# Nanobody substitutions against a Pseudomonas phage tail assembly chaperone

The target, a Pseudomonas phage tail assembly chaperone: MTVKYAVFGEDGVLKSRLVKGIHEIPEAAMEVSESLWLRMTQETDGVWRLLADGTVEKTPLPPVATEVVIEAERAWRDGQMHLTQWLVDRHRDEQESTAMTLTPSEFAELQAFRQALRSWPQMPGFPHAQTRPAPPPWLFQQVE

The starting nanobody, numbered sequentially like the target: EVQLVESGGGLVQAGGSLRLSCVASGITIRRIVMAWYRQPPGNERDWVATIFGKRKTYADSVKGRFTVSRDNAKNTLYLQMNSLEPEDTATYYCWDRKHDIWGQGTLVTVSS

The predicted pose of the binder on its target:
């Protein structure tokens, strides 16, 4: 098995995980067991620390401030408005021609979604991401 | 096979000094976190000192009196114990963090 390493900062907090033969191994890097290396790689629900007594533990993540979450959800909403603006602009321009990209029903769904986005900061589920307005299915036409 | 063998323990008068050694085989200790622990008679193991890279940390009870060090060429961990007190009487163990392996211990007895 390839030798695994970790680098901890002066505060004991894990900075990086390294593999011999793939990464350059700095002088400060310490060898760690395969199981510990995997845990530190896979378990991201905490901050990994090397303690004074040489043990390594996972400590709880610091809480995210409520205002940071609110600002992130406002940014998401603004991004969705921006990303969908071109569809509104195209539909408006196409009303002066015989070729339409969106059906009247699809345009109505788009406008309903955009109205939900405008109202998102006032909705009871805000700022919980799992309660975001859902886009119309046709807006994301990606197939796996 | 990884093995750690401590030596250097013995009987010493209060105020005296001893140097413990921990010779490692089956591994190279240069980049491994190593530590000294001690077990006083009838008590649990207590942490004494840790070395990793260039960093050294010590339990409050031994700070200023004990020094941990490493000789990478000899693959050996040392504990220099100065100003020994009867409360330092214990079996001393070295520990390899990576493999979670302990030596068999070396007894230090400090007489008044």
């Amino acid at each position: 098995m390839t030798v695994k390493y970790a680098v901890f900062g002066e505060d004991g907090v894990l900075k990086s995980r390294l593999v011999k033969g793939i990464h350059e191994i700095p002088e400060a890097a310490m060898e760690v067991s395969e199981s510990l290396w995997l845990r530190m790689t896979q378990e991201t629900d905490g901050v990994w620390r090397l303690l004074a007594d040489g043990t390594v533990e996972k400590t709880p993540l610091p809480p995210v401030a409520t205002e940071v979450v609110i600002e992130a959800e406002r940014a998401w909403r603004d991004g969705q408005m921006h990303l969908t603006q071109w569809l509104v602009d195209r539909h408006r321009d196409e009303q002066e021609s015989t070729a339409m990209t969106l059906t009247p029903s699809e345009f109505a769904e788009l406008q309903a979604f955009r109205q939900a986005l405008r109202s998102w900061p006032q909705m009871p589920g805000f700022p919980h991401a799992q309660t975001r307005p859902a886009p119309p299915p046709w807006l994301f036409q990606q197939v796996e | 096979e990884v093995q750690l063998v401590e030596s250097g323990g013995g009987l010493v008068q209060a105020g005296g000094s001893l140097r413990l050694s921990c010779v490692a085989s089956g591994i190279t200790i240069r980049r491994i976190v190593m530590a000294w622990y001690r077990q006083p008679p009838g008590n649990e193991r207590d942490w004494v000192a840790t070395i990793f890279g260039k960093r050294k940390t010590y339990a409050d009870s031994v700070k200023g009196r004990f020094t941990v060090s490493r000789d990478n060429a000899k693959n050996t961990l040392y504990l220099q114990m100065n100003s020994l007190e009867p409360e330092d009487t214990a079996t001393y163990y070295c520990w390899d963090r990576k493999h979670d392996i302990w030596g068999q211990g070396t007894l230090v007895t400090v007489s008044s």

All structures and effects described here are computed, and none has been confirmed by experiment.

## T57->W

Is the predicted effect of T57->W on affinity enhancing, neutral or detrimental? Enhancing, so this variant becomes the template. In CDR2, threonine touches target A52 and hydrogen-bonds to its backbone. Tryptophan keeps the contact without the bond, and its broad ring may cover this loop better. Neighboring contacts shift too, with binder F52 moving from target L50 to A28.

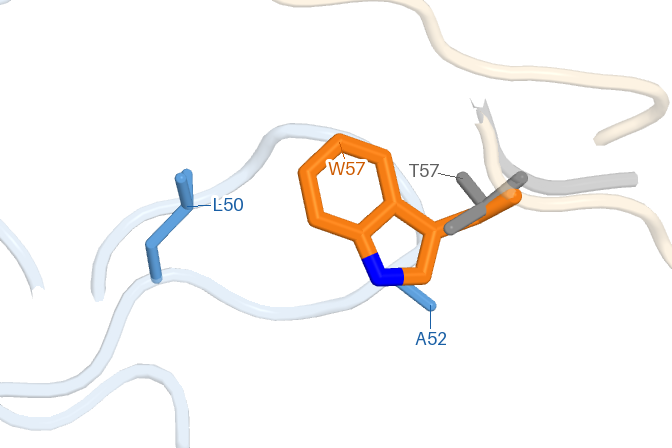
T57->W beside target L50 and A52, with the old side chain gray, the new one orange and target residues blue. Throughout, dashed lines are the polar contacts of just the one model drawn; the discussion ignores those that don't recur across predictions.

## I32->R

Is I32->R predicted to be tolerated without loss of affinity? No, the expected loss is large. This CDR1 isoleucine only grazes target E31, and the arginine variant cannot be placed reliably. So slight a contact does not explain the loss.

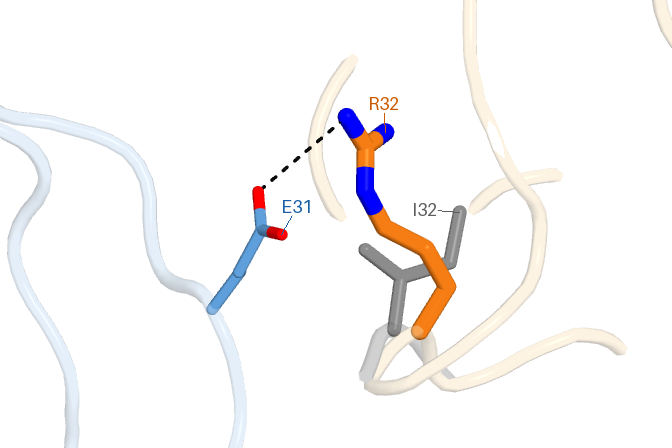
I32->R near target E31.

## R31->N

Does R31->N strengthen or weaken the modelled complex? It weakens it greatly, leaving the binding position uncertain. This CDR1 arginine forms a salt bridge with target E27 and hydrogen-bonds to the backbone of target P26, E27 and A29. Short, neutral asparagine probably cannot replace that network.

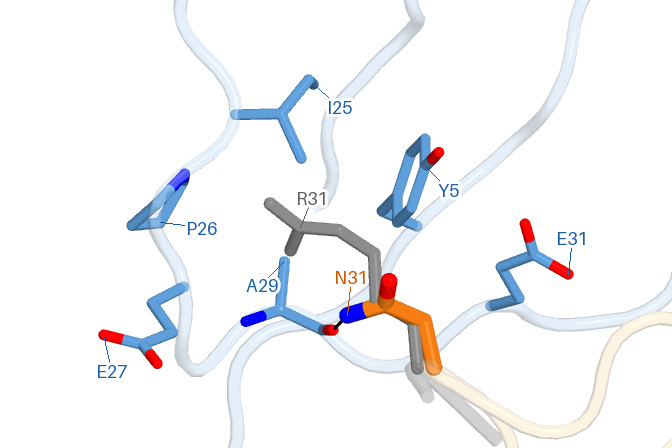
R31->N among target Y5, P26, E27, A29 and E31.

## R97->K

What does R97->K do to predicted binding? It impairs it, and no dependable arrangement emerges. The CDR3 arginine lies against target V56. Lysine retains the charge, so arginine's reach or flat guanidinium tip likely matters.

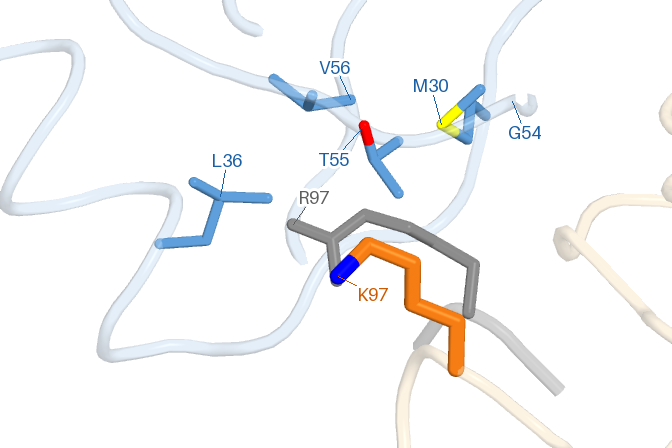
R97->K near target M30, G54, T55 and V56.

## T50->D

Would you expect T50->D to make a better or a worse binder? A much worse one is predicted, with no clear docking. Threonine in CDR2 hydrogen-bonds to the backbone of target A52. Aspartate normally cannot donate such a bond, and may be repelled by target D53.

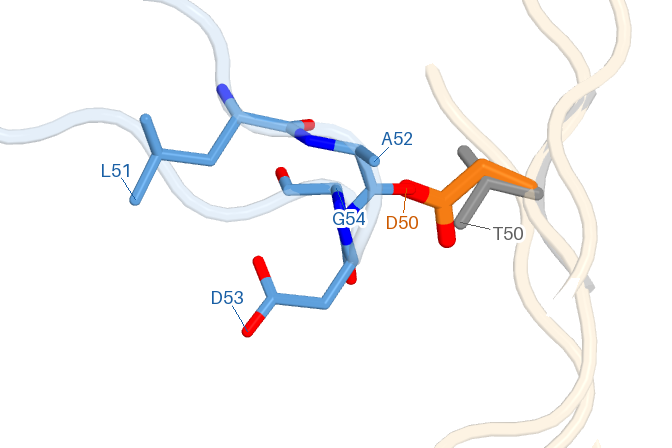
T50->D overlaid on the template's pose, beside target A52, D53 and G54.

## R97->L

How would you classify the computed effect of R97->L? Strongly detrimental. Leucine might seem a natural partner for target V56, which the arginine touches, yet the complex becomes ill-defined. A nonpolar side chain alone is apparently insufficient.

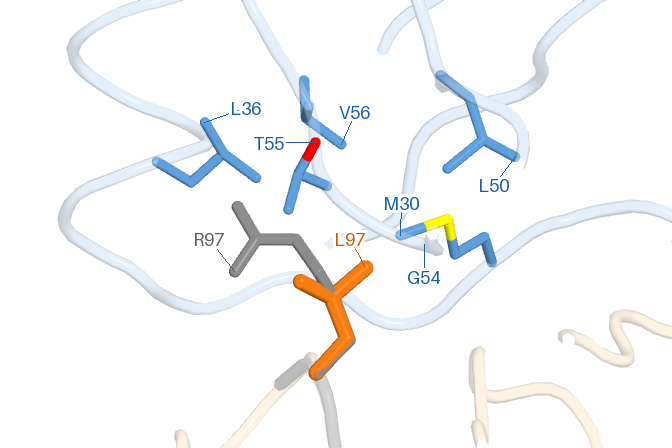
R97->L overlaid on the template's pose, near target M30, L36 and V56.

## R97->W

Does predicted affinity survive R97->W? No, it falls sharply, and the nanobody's placement is unresolved. Tryptophan offers a flat surface and a hydrogen-bond donor, but may be too rigid and wide for arginine's place beside target V56.

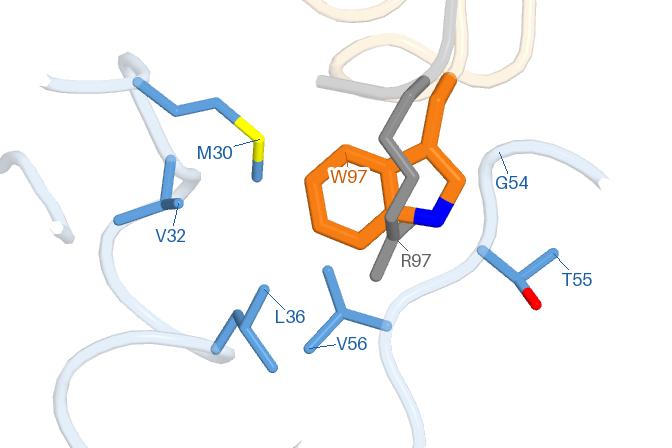
R97->W near target M30, V32, L36 and V56.

## R55->I

Is the modelled complex stronger or weaker with R55->I? Weaker, with no trustworthy geometry. This CDR2 arginine hydrogen-bonds to the backbone of target F8 and G9. Isoleucine's side chain has no donors, which plausibly accounts for the decline.

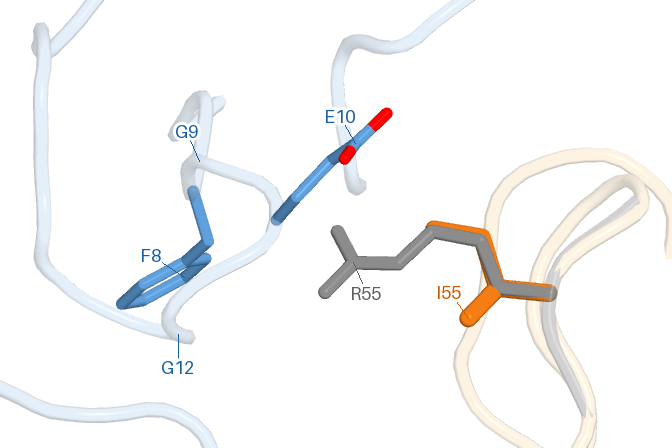
R55->I overlaid on the template's pose, near target F8, G9 and E10.

## R30->G

How is R30->G expected to affect binding? It is predicted to impair it, leaving the docking in doubt. Glycine removes this CDR1 arginine's salt bridge with target E27 and may also loosen the binder's loop.

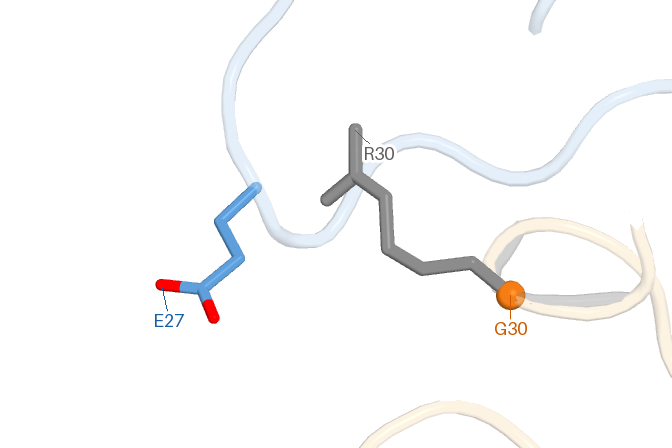
R30->G beside target E27.

## F52->W

Does F52->W give a better or a worse predicted binder? A worse one, without a settled position on the target. The CDR2 phenylalanine rests against target A28 and M30, where a larger ring may not fit.

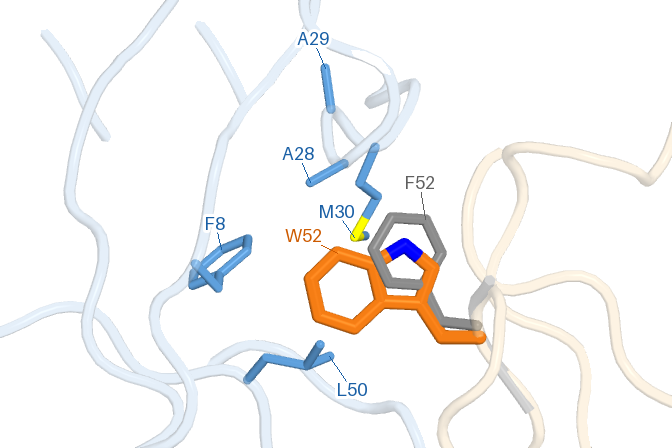
F52->W near target A28, M30 and L50.

## K98->D

Should K98->D count as enhancing, neutral or detrimental to predicted affinity? Strongly detrimental, and no credible complex results. The CDR3 lysine runs along target E31 and V32 and forms a salt bridge with that glutamate. Aspartate likely sacrifices nonpolar contact while setting like charges together.

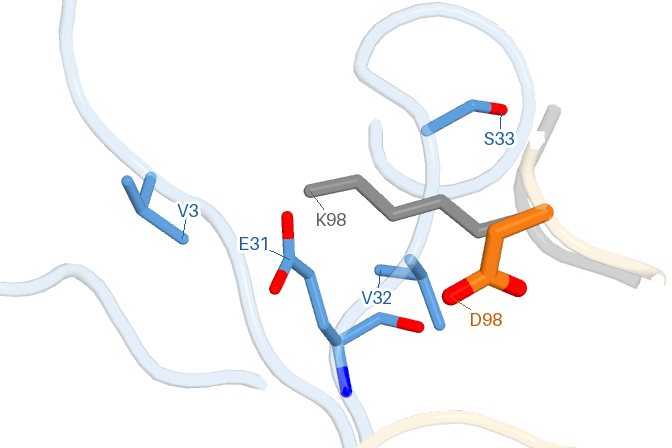
K98->D near target E31, V32 and S33.

## K98->T

Is K98->T tolerated in the prediction? No, computed affinity drops. Threonine still touches target E31 but loses the salt bridge and the contact with target V32, perhaps offering too little surface. Binder R31 also loses its salt bridge to target E27. New contacts, including a hydrogen bond from binder H99 to target E31, apparently do not compensate.

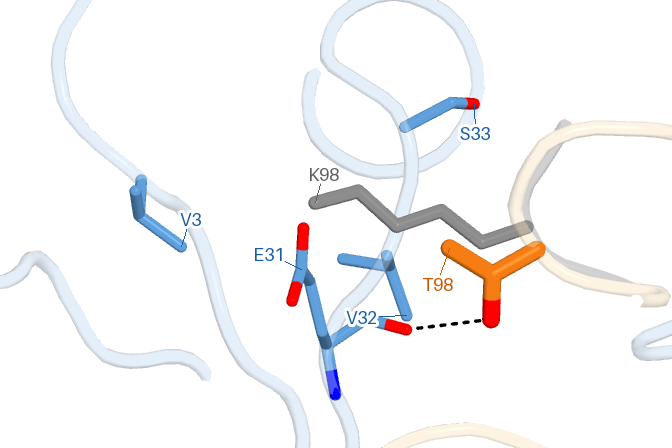
K98->T beside target E31, V32 and S33.

## R97->E

Does R97->E tighten or loosen the modelled complex? It loosens it greatly, and no reliable binding mode remains. Glutamate shortens the side chain that meets target V56 and reverses its charge, probably a poor match for this generally acidic face.

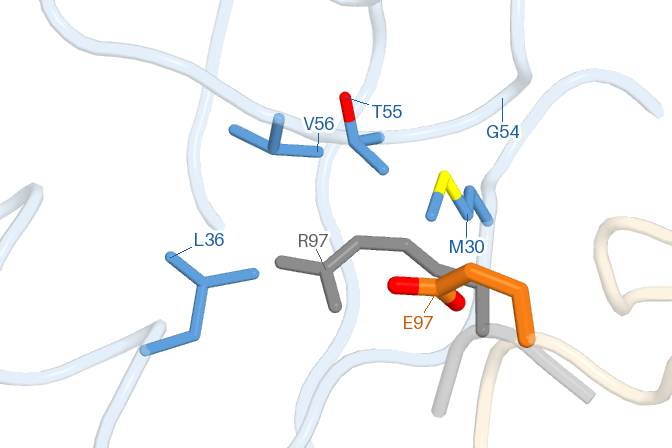
R97->E near target M30, G54, T55 and V56.

## R97->Y

What happens to predicted binding with R97->Y? It is severely impaired, and the orientation becomes uncertain. Tyrosine's ring and hydroxyl do not stand in for arginine at target V56. That single contact does not fully explain why the position is so selective.

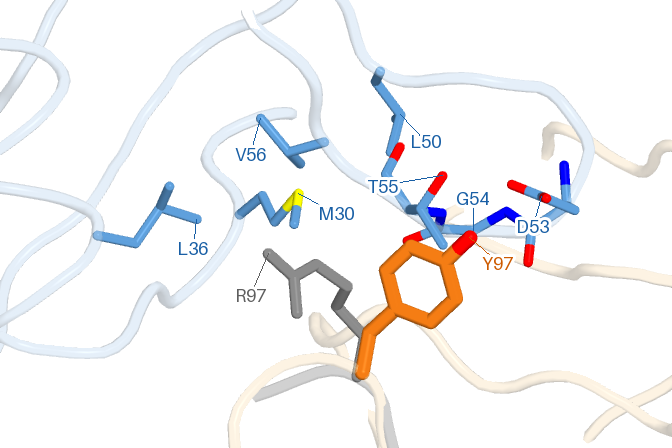
R97->Y overlaid on the template's pose, near target M30, L50 and V56.

## F52->L

Is the nanobody predicted to be a better or a worse binder with F52->L? A better one, and the variant becomes the template. Leucine keeps phenylalanine's contact with target M30 and gives up target A28. Meanwhile, binder R31 trades backbone hydrogen bonds with target E27 and A29 for one with I25. Given the tryptophan result, a smaller nonpolar side chain seems to fit best.

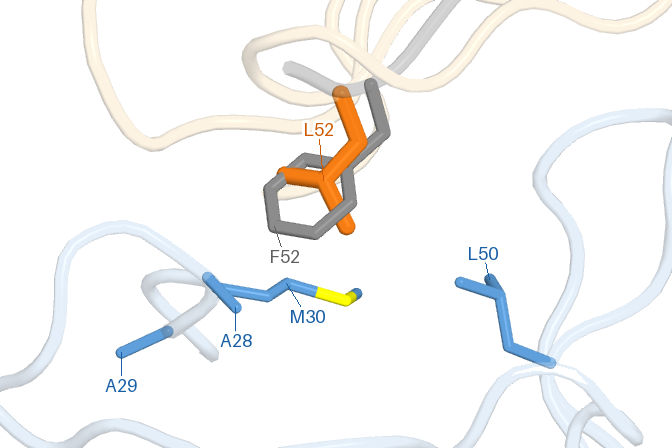
F52->L near target A28, M30 and L50.

## K98->L

Which describes the computed effect of K98->L: enhancing, neutral or detrimental? Enhancing, so this substitution also joins the template. Leucine preserves the contacts lysine now makes with target E31, V32 and S33, without the salt bridge, and binder R97 gains contact with target M30. Nonpolar coverage seems to matter more than positive charge here, which would also explain why the smaller threonine and aspartate fare poorly.

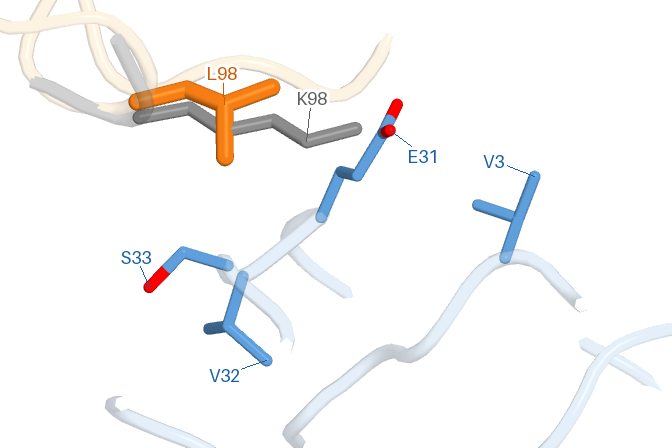
K98->L beside target E31, V32 and S33.

## T50->A

Can T50->A be made without losing predicted affinity? No, the loss is large. Alanine lacks threonine's hydrogen bond to the target A52 backbone and only brushes target D53. Binder Y37 also loses its bond to the D53 backbone, and binder W95 its contact with target G54. Threonine's hydroxyl may therefore help seat the whole target loop.

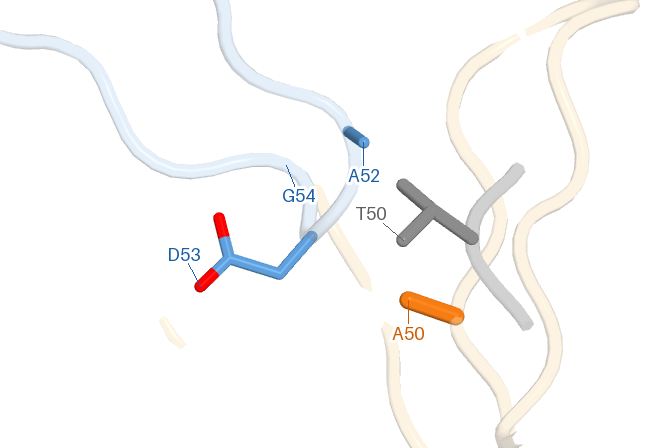
T50->A beside target A52, D53 and G54.

## G53->D

Does G53->D strengthen or weaken the modelled complex? Neither appreciably, so the template keeps glycine. This CDR2 glycine has no consistent target contact. Aspartate reaches target E27 and A28 but brings its negative charge close to the glutamate, and the two effects may cancel.

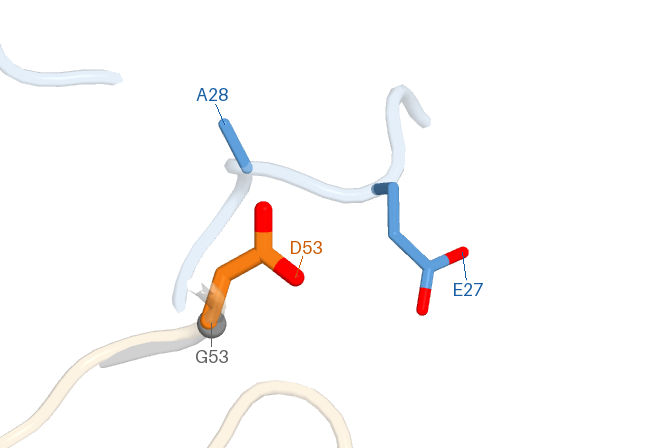
G53->D beside target E27 and A28.

## T57->W/F52->L/K98->L

The best design carries these three substitutions. It is predicted to bind far better than the starting nanobody, with moderate confidence in the modelled interface.

Its sequence: EVQLVESGGGLVQAGGSLRLSCVASGITIRRIVMAWYRQPPGNERDWVATILGKRKWYADSVKGRFTVSRDNAKNTLYLQMNSLEPEDTATYYCWDRLHDIWGQGTLVTVSS

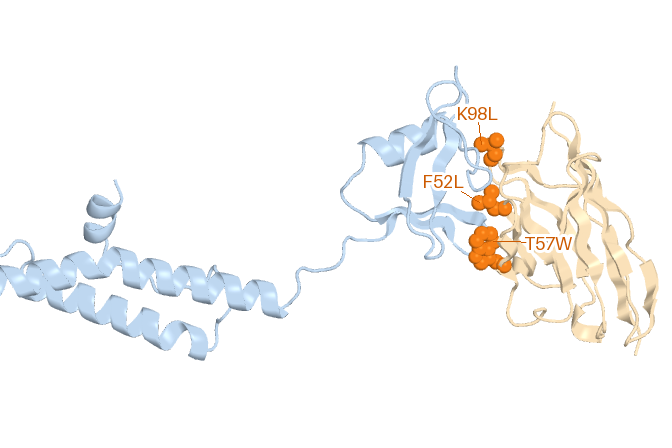
The whole final complex, with the target pale blue, the binder pale orange and the changed side chains as orange spheres.

## What this target wants from a binder

The predictions favor arginines facing the target's acidic and backbone groups. Binder R30 and R31 pair with target E27, R31 also bonds to the backbone of that loop, and R55 bonds to the backbone of target F8 and G9. Binder R97, against target M30, G54 and V56, outperforms every replacement tried, even lysine.

At the target's A52–G54 turn, they favor a small hydrogen-bond donor, binder T50, with the broad W57 alongside. Binder V33, Y37, W47 and W95 also contact this turn, though none is varied. Along target M30–S33, medium-sized nonpolar side chains do best, namely leucines at binder positions 52 and 98.

The predictions argue against acidic residues at binder positions 50, 97 and 98, aromatic rings at 97, extra bulk at 52, alanine at 50, threonine at 98 and arginine at 32. A salt bridge is worth testing before it is assumed essential: the one from binder position 98 to target E31 appears dispensable when leucine covers the same surface.